The target is the zinc-finger of a bacterial transposase of the IS204/IS1001/IS1096/IS1165 family. Its binding site combines largely hydrophobic helical surfaces with neighbouring loops.

Target sequence: MNSRDIISLGLGLEAPWEIKGQILDTEKVPYELRLTIKADRGAKYPCPVCGAMCKARDFKVKTWRHLNFFQHHCYITAPVPRIRCEHHGVKQITVPWASKGSKFTLLFEQAAMVLVRDKPVLTAARILEMKDKRLWPTTRERRRMWSRWSPICPEPSSPA

The starting design, a 63-residue minibinder: GLPDLSDEELDRRIEEYRRKFGPQYARALKKLVRMFRSGRISAEEHRRAHLMFNRYVKEFLAQ

Predicted structure:
Amino acid sequence: MNSRDIISLGLGLEAPWEIKGQILDTEKVPYELRLTIKADRGAKYPCPVCGAMCKARDFKVKTWRHLNFFQHHCYITAPVPRIRCEHHGVKQITVPWASKGSKFTLLFEQAAMVLVRDKPVLTAARILEMKDKRLWPTTRERRRMWSRWSPICPEPSSPA
Amino acid sequence: GLPDLSDEELDRRIEEYRRKFGPQYARALKKLVRMFRSGRISAEEHRRAHLMFNRYVKEFLAQ
Repeated sequence: MNSRDIISLGLGLEAPWEIKGQILDTEKVPYELRLTIKADRGAKYPCPVCGAMCKARDFKVKTWRHLNFFQHHCYITAPVPRIRCEHHGVKQITVPWASKGSKFTLLFEQAAMVLVRDKPVLTAARILEMKDKRLWPTTRERRRMWSRWSPICPEPSSPA
Repeated sequence: GLPDLSDEELDRRIEEYRRKFGPQYARALKKLVRMFRSGRISAEEHRRAHLMFNRYVKEFLAQ
């Protein structure tokens, strides 16, 4: 397995989603590895409410911050479909690698949550190379993120 | 390693990983075991991929 396959594994990519391109942007400091994910042409997507398989009506291009690849910041870009469900109207689907509304991949968020379990937020932000105010400004917000992350742990857990 | 475990032991170990490192990490490791058990990758390819994935993810967690 190569590095692209390892990244696909961490993003939870399944059919119809595939990495279709990568660009190393050397005009940024640090360099940015930008990955493009696309689905096969004509793919159908499940309605988030009922699971009925629907064709995309349109797409909105979104970008997420992902874990660094070596020294490089890593970004994921993909066209996120909106489908028209016969019973539920127009819905944006949820992609496998990120929760709705997040600027970060699930794996990035989970790494951040593990780090803040045992480290101050400023230290975790430095390791992930991001501003501490954008990660979690309070302990209450950190616990809220954990409850969203772990459905089998209904109460927010404290760091051990 | 994980590929040598029974289904029950694998589920227990994967749940431990989920609790400790999160659901995306655990899902990735479980998928890697499934790829080996289905014959899609060899035992050596599984071992190398597991080490590469751990190095990729845990470098942030070991700091």

All structures and binding effects here are computed rather than measured, and may be mistaken. Every replacement is made in the binder and judged against the working design, the best so far.

Problem. Ala28 packs on target Leu9, Tyr56 on target Ile6 and Phe69 while hydrogen-bonding to His66, and Phe60 on target Leu67, Asn68, Ile127 and Leu128. How does Ala28→Met + Tyr56→Gln + Phe60→Lys rate for binding?

Solution. Very harmful, by prediction, with no reliable pose. Trading two aromatic rings for polar chains probably spoils hydrophobic packing, though no replacement is isolated.

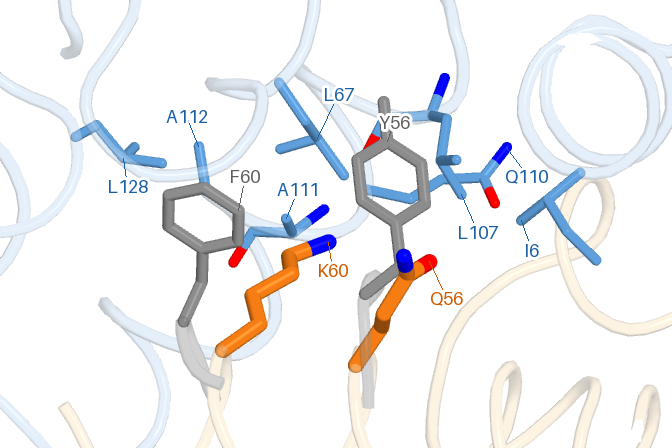
Phe60→Lys and Tyr56→Gln overlaid on the earlier pose near target Ile6, Leu67 and Leu128, with old side chains gray, new ones orange and target residues blue. Each close-up shows one of several predicted models, with close polar atoms joined by dashes; the text goes by what most predictions agree on, which may be fewer bonds.

Problem. Arg19 grazes target Arg117, Phe21 brushes target Gln110, Val114 and Trp149, and Met35 packs on target Met1. Is Arg19→His + Phe21→Tyr + Met35→Tyr harmful or helpful?

Solution. Decidedly harmful, as modelled. The binder finds no convincing placement, and the old contacts do not single out a cause.

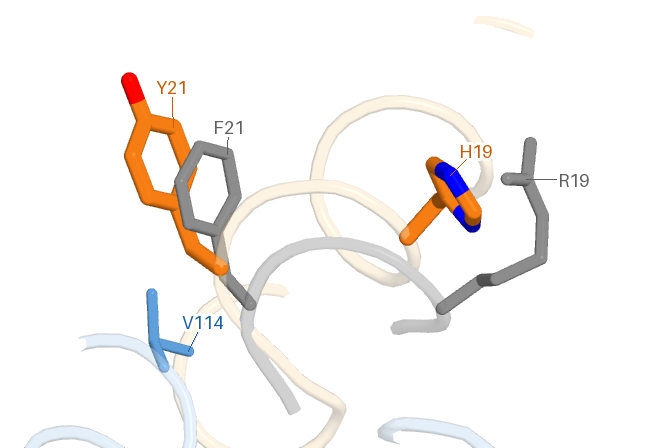
Phe21→Tyr and Arg19→His with target Val114.

Problem. Gln24 packs on target Leu106, Leu107 and Gln110, with a backbone hydrogen bond to the last. Tyr25 grazes target Leu107 and Gln110. Would Gln24→His + Tyr25→Gln strengthen the grip?

Solution. No, the predicted grip is far weaker and the pose uncertain. Histidine may fit poorly among the leucines, or the tyrosine ring may be missed.

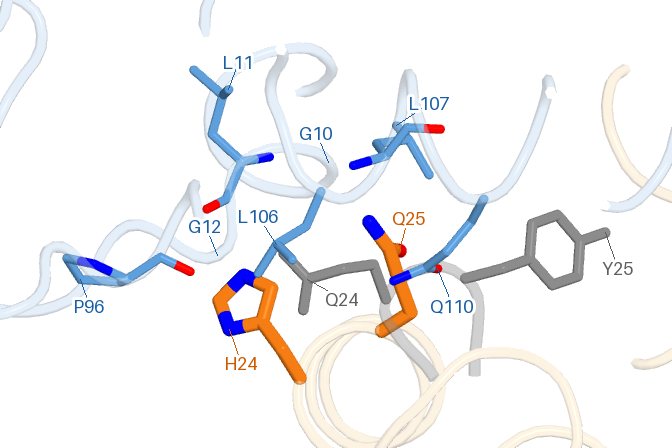
Gln24→His and Tyr25→Gln overlaid on the earlier pose near target Leu106, Leu107 and Gln110.

Problem. With Gln24 still against target Leu106, Leu107 and Gln110, does Gln24→Ala make the binder bind better?

Solution. Yes, predicted binding rises greatly, and this becomes the working design. Alanine keeps the leucine packing and backbone hydrogen bond. Binder Arg27 gains hydrogen bonds to the backbone of target Leu11 and Pro96, while binder Phe60 loses contact with target Ile127. A small nonpolar side chain probably lets the helix settle more snugly.

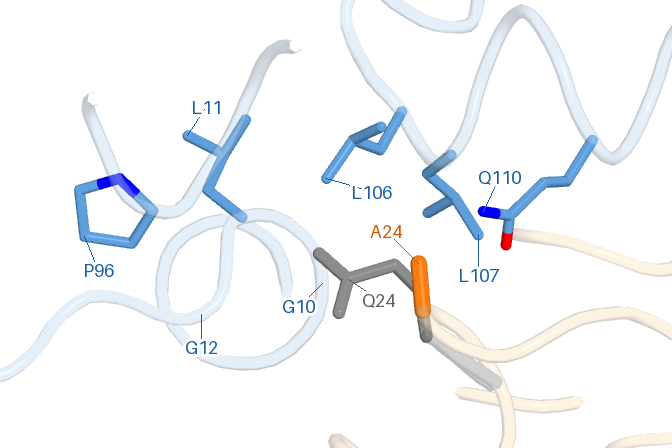
Gln24→Ala with target Leu106, Leu107 and Gln110.

Problem. Lys20 makes a backbone hydrogen bond to target Arg117, Leu32 packs on target Met1 and Leu9, and Gln63 on target Ile127. Should Lys20→Arg + Leu32→Met + Gln63→Arg keep, gain or lose binding?

Solution. It is expected to lose a great deal, and no dependable pose emerges. Arginines may suit this arginine-bearing surface poorly, or methionine may fit less well than leucine.

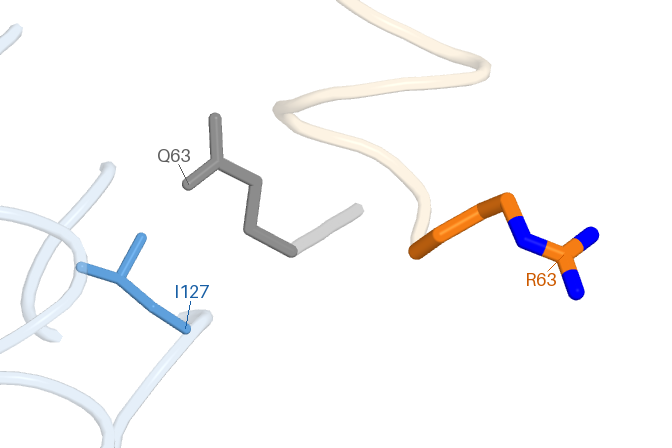
Gln63→Arg overlaid on the earlier pose near target Ile127.

Problem. Arg18 has no steady target contact, while Arg27 hydrogen-bonds to the backbone of target Leu11 and Pro96. Does Arg18→Phe + Arg27→His improve or spoil binding?

Solution. It spoils predicted binding badly, leaving the placement unresolved. Histidine is probably too short to reach both backbone sites, although the phenylalanine may share the blame.

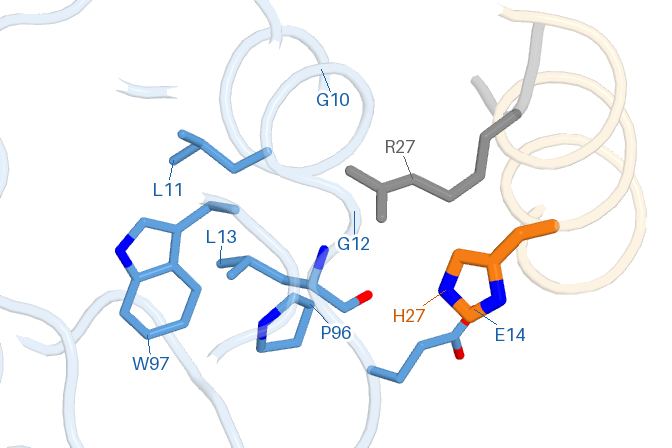
Arg27→His overlaid on the earlier pose near target Leu11 and Pro96.

Problem. Lys20 has its backbone hydrogen bond to target Arg117, while Phe36 and Ser38 make no lasting target contact. How does Lys20→Gln + Phe36→Tyr + Ser38→Glu rate?

Solution. Beneficial, the prediction says, and all three are carried forward. Gln20 merely grazes target Val114 and the others stay clear, so contacts do not explain the gain. Less positive charge near target Arg117 might help.

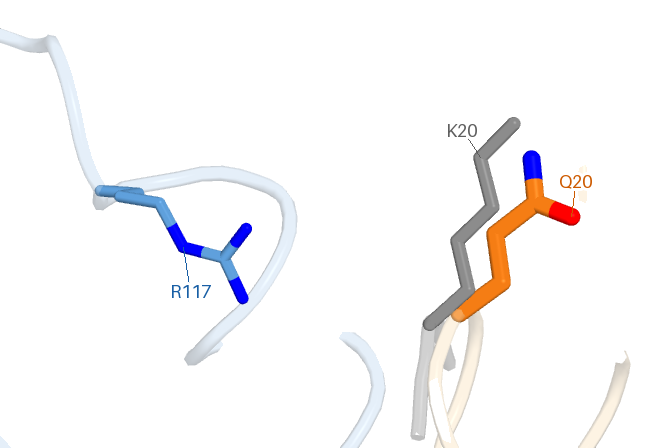
Lys20→Gln with target Arg117.

Problem. Lys31 packs on target Leu9 and Glu14, hydrogen-bonds to the backbone of Leu13 and forms a salt bridge with Glu14. Is Lys31→Leu harmful or helpful?

Solution. Strongly harmful to the computed complex. Leucine retains only packing on target Glu14. The loop apparently needs lysine's reach and charged tip, which can both donate hydrogen bonds and pair with an acid.

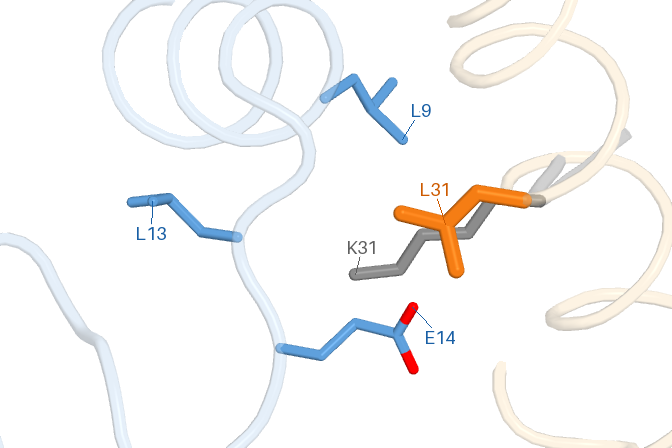
Lys31→Leu with target Leu9, Leu13 and Glu14.

Problem. Pro3, in a loop, has no regular contact with the target. Would Pro3→Lys strengthen the grip?

Solution. No, modelled binding stays roughly where it was, and proline remains. Lysine finds no partner either, presumably being too far away.

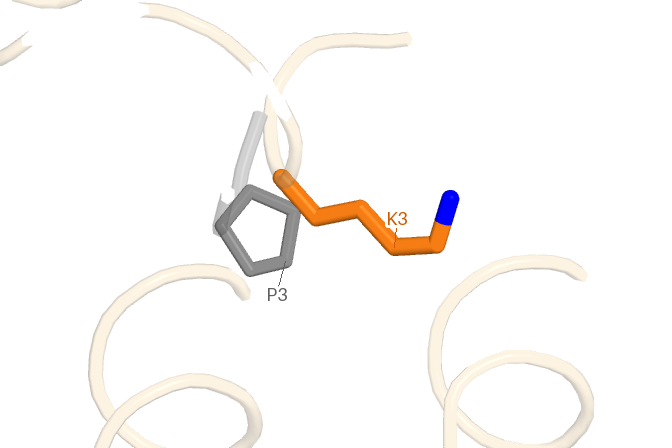
Pro3→Lys, with no target residue close enough to draw.

Problem. Neither Arg47 nor Asn54, both in the third helix, steadily touches the target. Does Arg47→Asp + Asn54→His make the binder bind better?

Solution. Yes, predicted binding goes up, and both join the working design. Neither new residue makes a steady contact, so any effect is presumably indirect, perhaps through overall charge or the binder's fold.

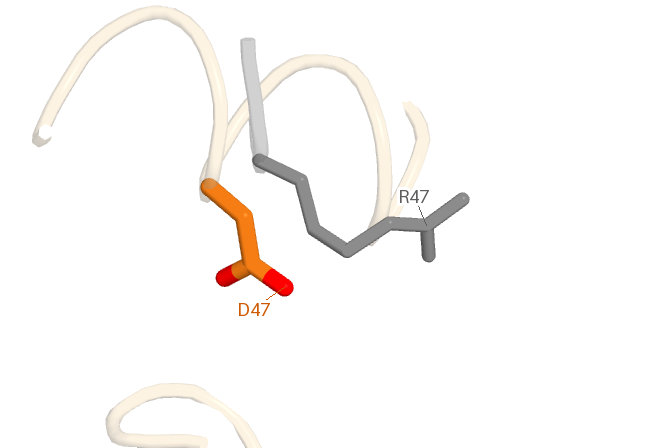
Arg47→Asp, with no target residue close enough to draw.

Problem. Tyr25 lightly touches target Leu107 and Gln110. Should Tyr25→Arg keep, gain or lose binding?

Solution. It is expected to lose heavily, with no trustworthy pose. Such light contacts hardly explain this. The ring may brace the binder's helices or shield hydrophobic surface, which would also fit the earlier loss involving glutamine here.

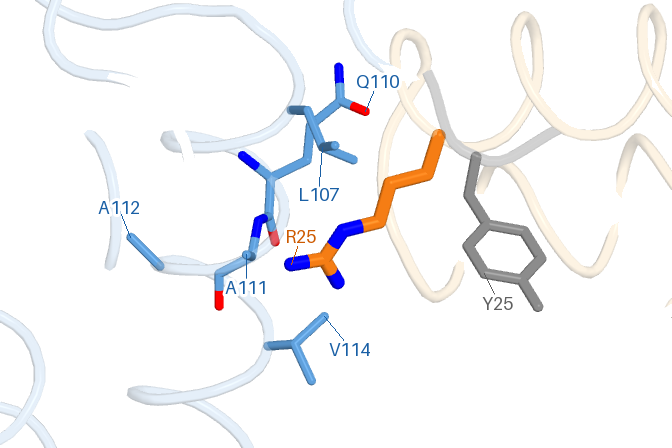
Tyr25→Arg overlaid on the earlier pose near target Leu107, Gln110 and Val114.

Problem. Phe21 skims target Gln110 and Val114. Does Phe21→Thr improve or spoil binding?

Solution. It spoils modelled binding severely. Threonine grazes the same residues and target Arg117, but the pose shifts. Binder Leu61 loses its backbone hydrogen bond to target Lys119, and binder Gln63 loses one to target Arg126 along with its packing on Ile127. The ring's bulk probably holds the binder in position.

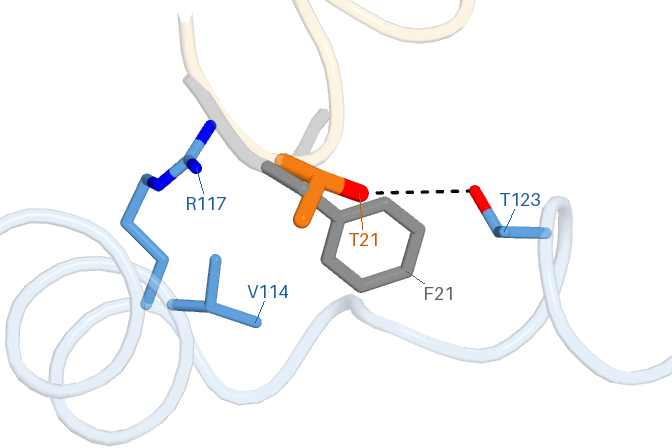
Phe21→Thr, with the old binder overlaid on the new pose, near target Val114, Arg117 and Thr123.

Problem. Leu32 packs on target Met1 and Leu9, and Phe60 now on target Leu67, Asn68, Phe108, Ala111 and Ile127. How does Leu32→Glu + Phe60→Tyr rate?

Solution. Very harmful, by prediction, with no settled pose. Burying a charge or a hydroxyl against hydrophobic residues is costly, and either could be responsible.

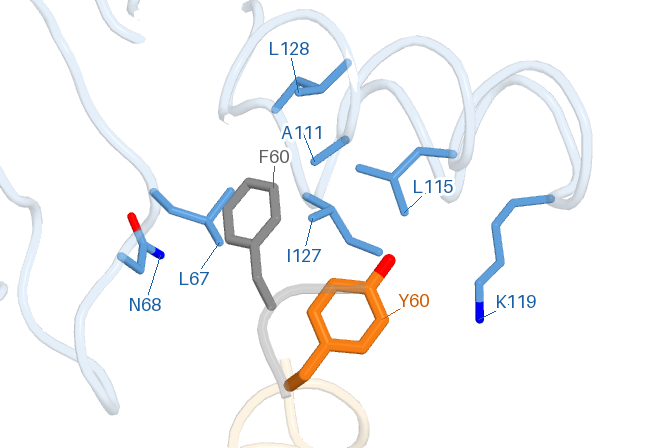
Phe60→Tyr overlaid on the earlier pose near target Leu67, Asn68, Ala111 and Ile127.

Problem. Leu32 and Phe60 have those same contacts, and Ala62 just reaches target Lys119. Is Leu32→Glu + Phe60→Met + Ala62→Phe harmful or helpful?

Solution. Markedly harmful, as computed, and the placement is unclear. Glu32 recurs, making it a suspect, but Phe60 is replaced both times too, so neither is isolated.

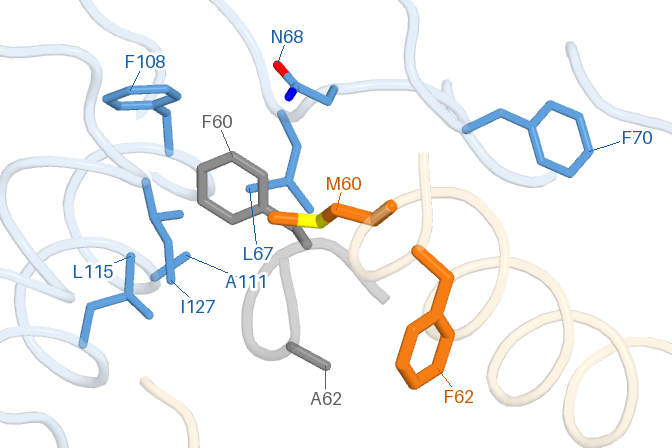
Phe60→Met and Ala62→Phe overlaid on the earlier pose near target Leu67, Phe108 and Ile127.

Problem. Phe21 lies lightly against target Gln110 and Val114. Would Phe21→Tyr strengthen the grip?

Solution. No, predicted binding is about the same, and phenylalanine stays. Tyrosine makes the same light contacts, supporting the idea that a bulky ring matters here. The earlier loss involving Tyr21 may therefore stem from its companions, Arg19→His and Met35→Tyr.

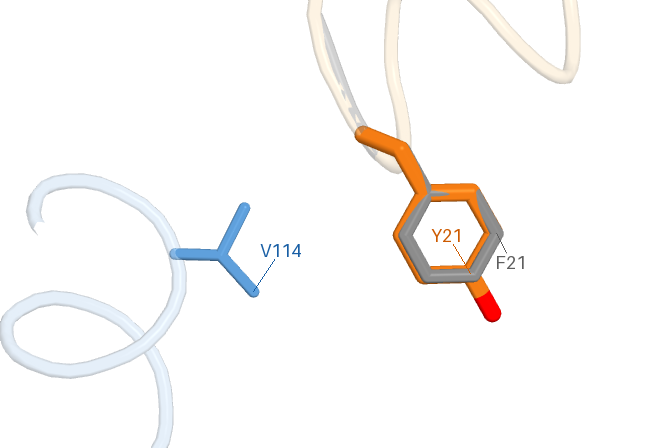
Phe21→Tyr with target Val114.

Problem. Ala62 is in glancing contact with target Lys119. Does Ala62→Asn make the binder bind better?

Solution. No, computed binding stays about level, and alanine is kept. Asparagine does hydrogen-bond to target Lys119, but such a bond may merely substitute for bonds to water.

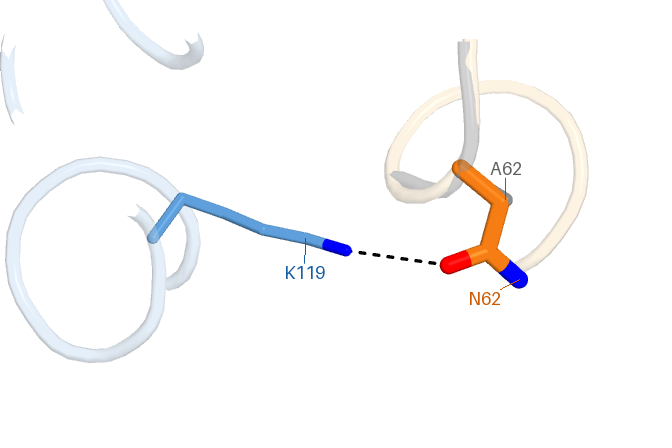
Ala62→Asn with target Lys119.

The best design overall carries Lys20→Gln + Gln24→Ala + Phe36→Tyr + Ser38→Glu + Arg47→Asp + Asn54→His. It is predicted to bind far better than the start, with a confidently modelled interface.

Final sequence: GLPDLSDEELDRRIEEYRRQFGPAYARALKKLVRMYREGRISAEEHDRAHLMFHRYVKEFLAQ

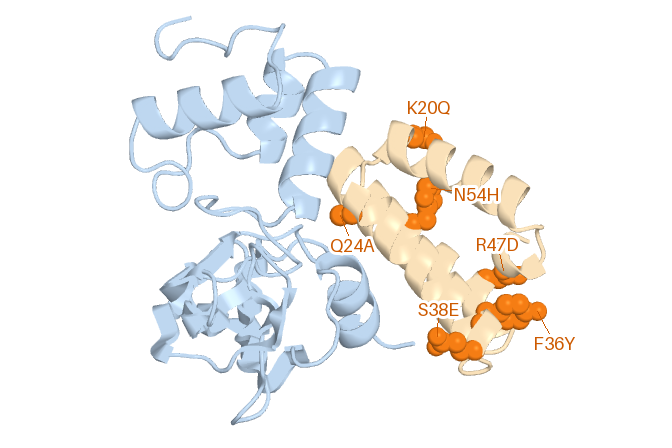
The whole final complex, with the target pale blue, the binder pale orange and side chains that differ from the start as orange spheres.

The predictions favor a hydrophobic centre: binder Leu32 on target Met1 and Leu9, Phe53 and Tyr56 around target Ile6, Phe60 among target Leu67, Phe108 and Ile127, and Leu61 on target Val114 and Leu115. They favor a small side chain at binder position 24, facing target Leu106 and Leu107, and rings at 21 and 25 despite their light contacts. At the rim they favor long basic residues, with binder Arg27 reaching the backbone of target Leu11 and Pro96, and binder Lys31 and Arg34 pairing with target Glu14.

They argue against removing the charge at binder position 31, shrinking 21 to threonine or putting arginine at 25. On evidence from combined replacements only, they also discourage polar or charged substitutes at 32, 56 and 60, and lean toward less positive charge elsewhere on the binder.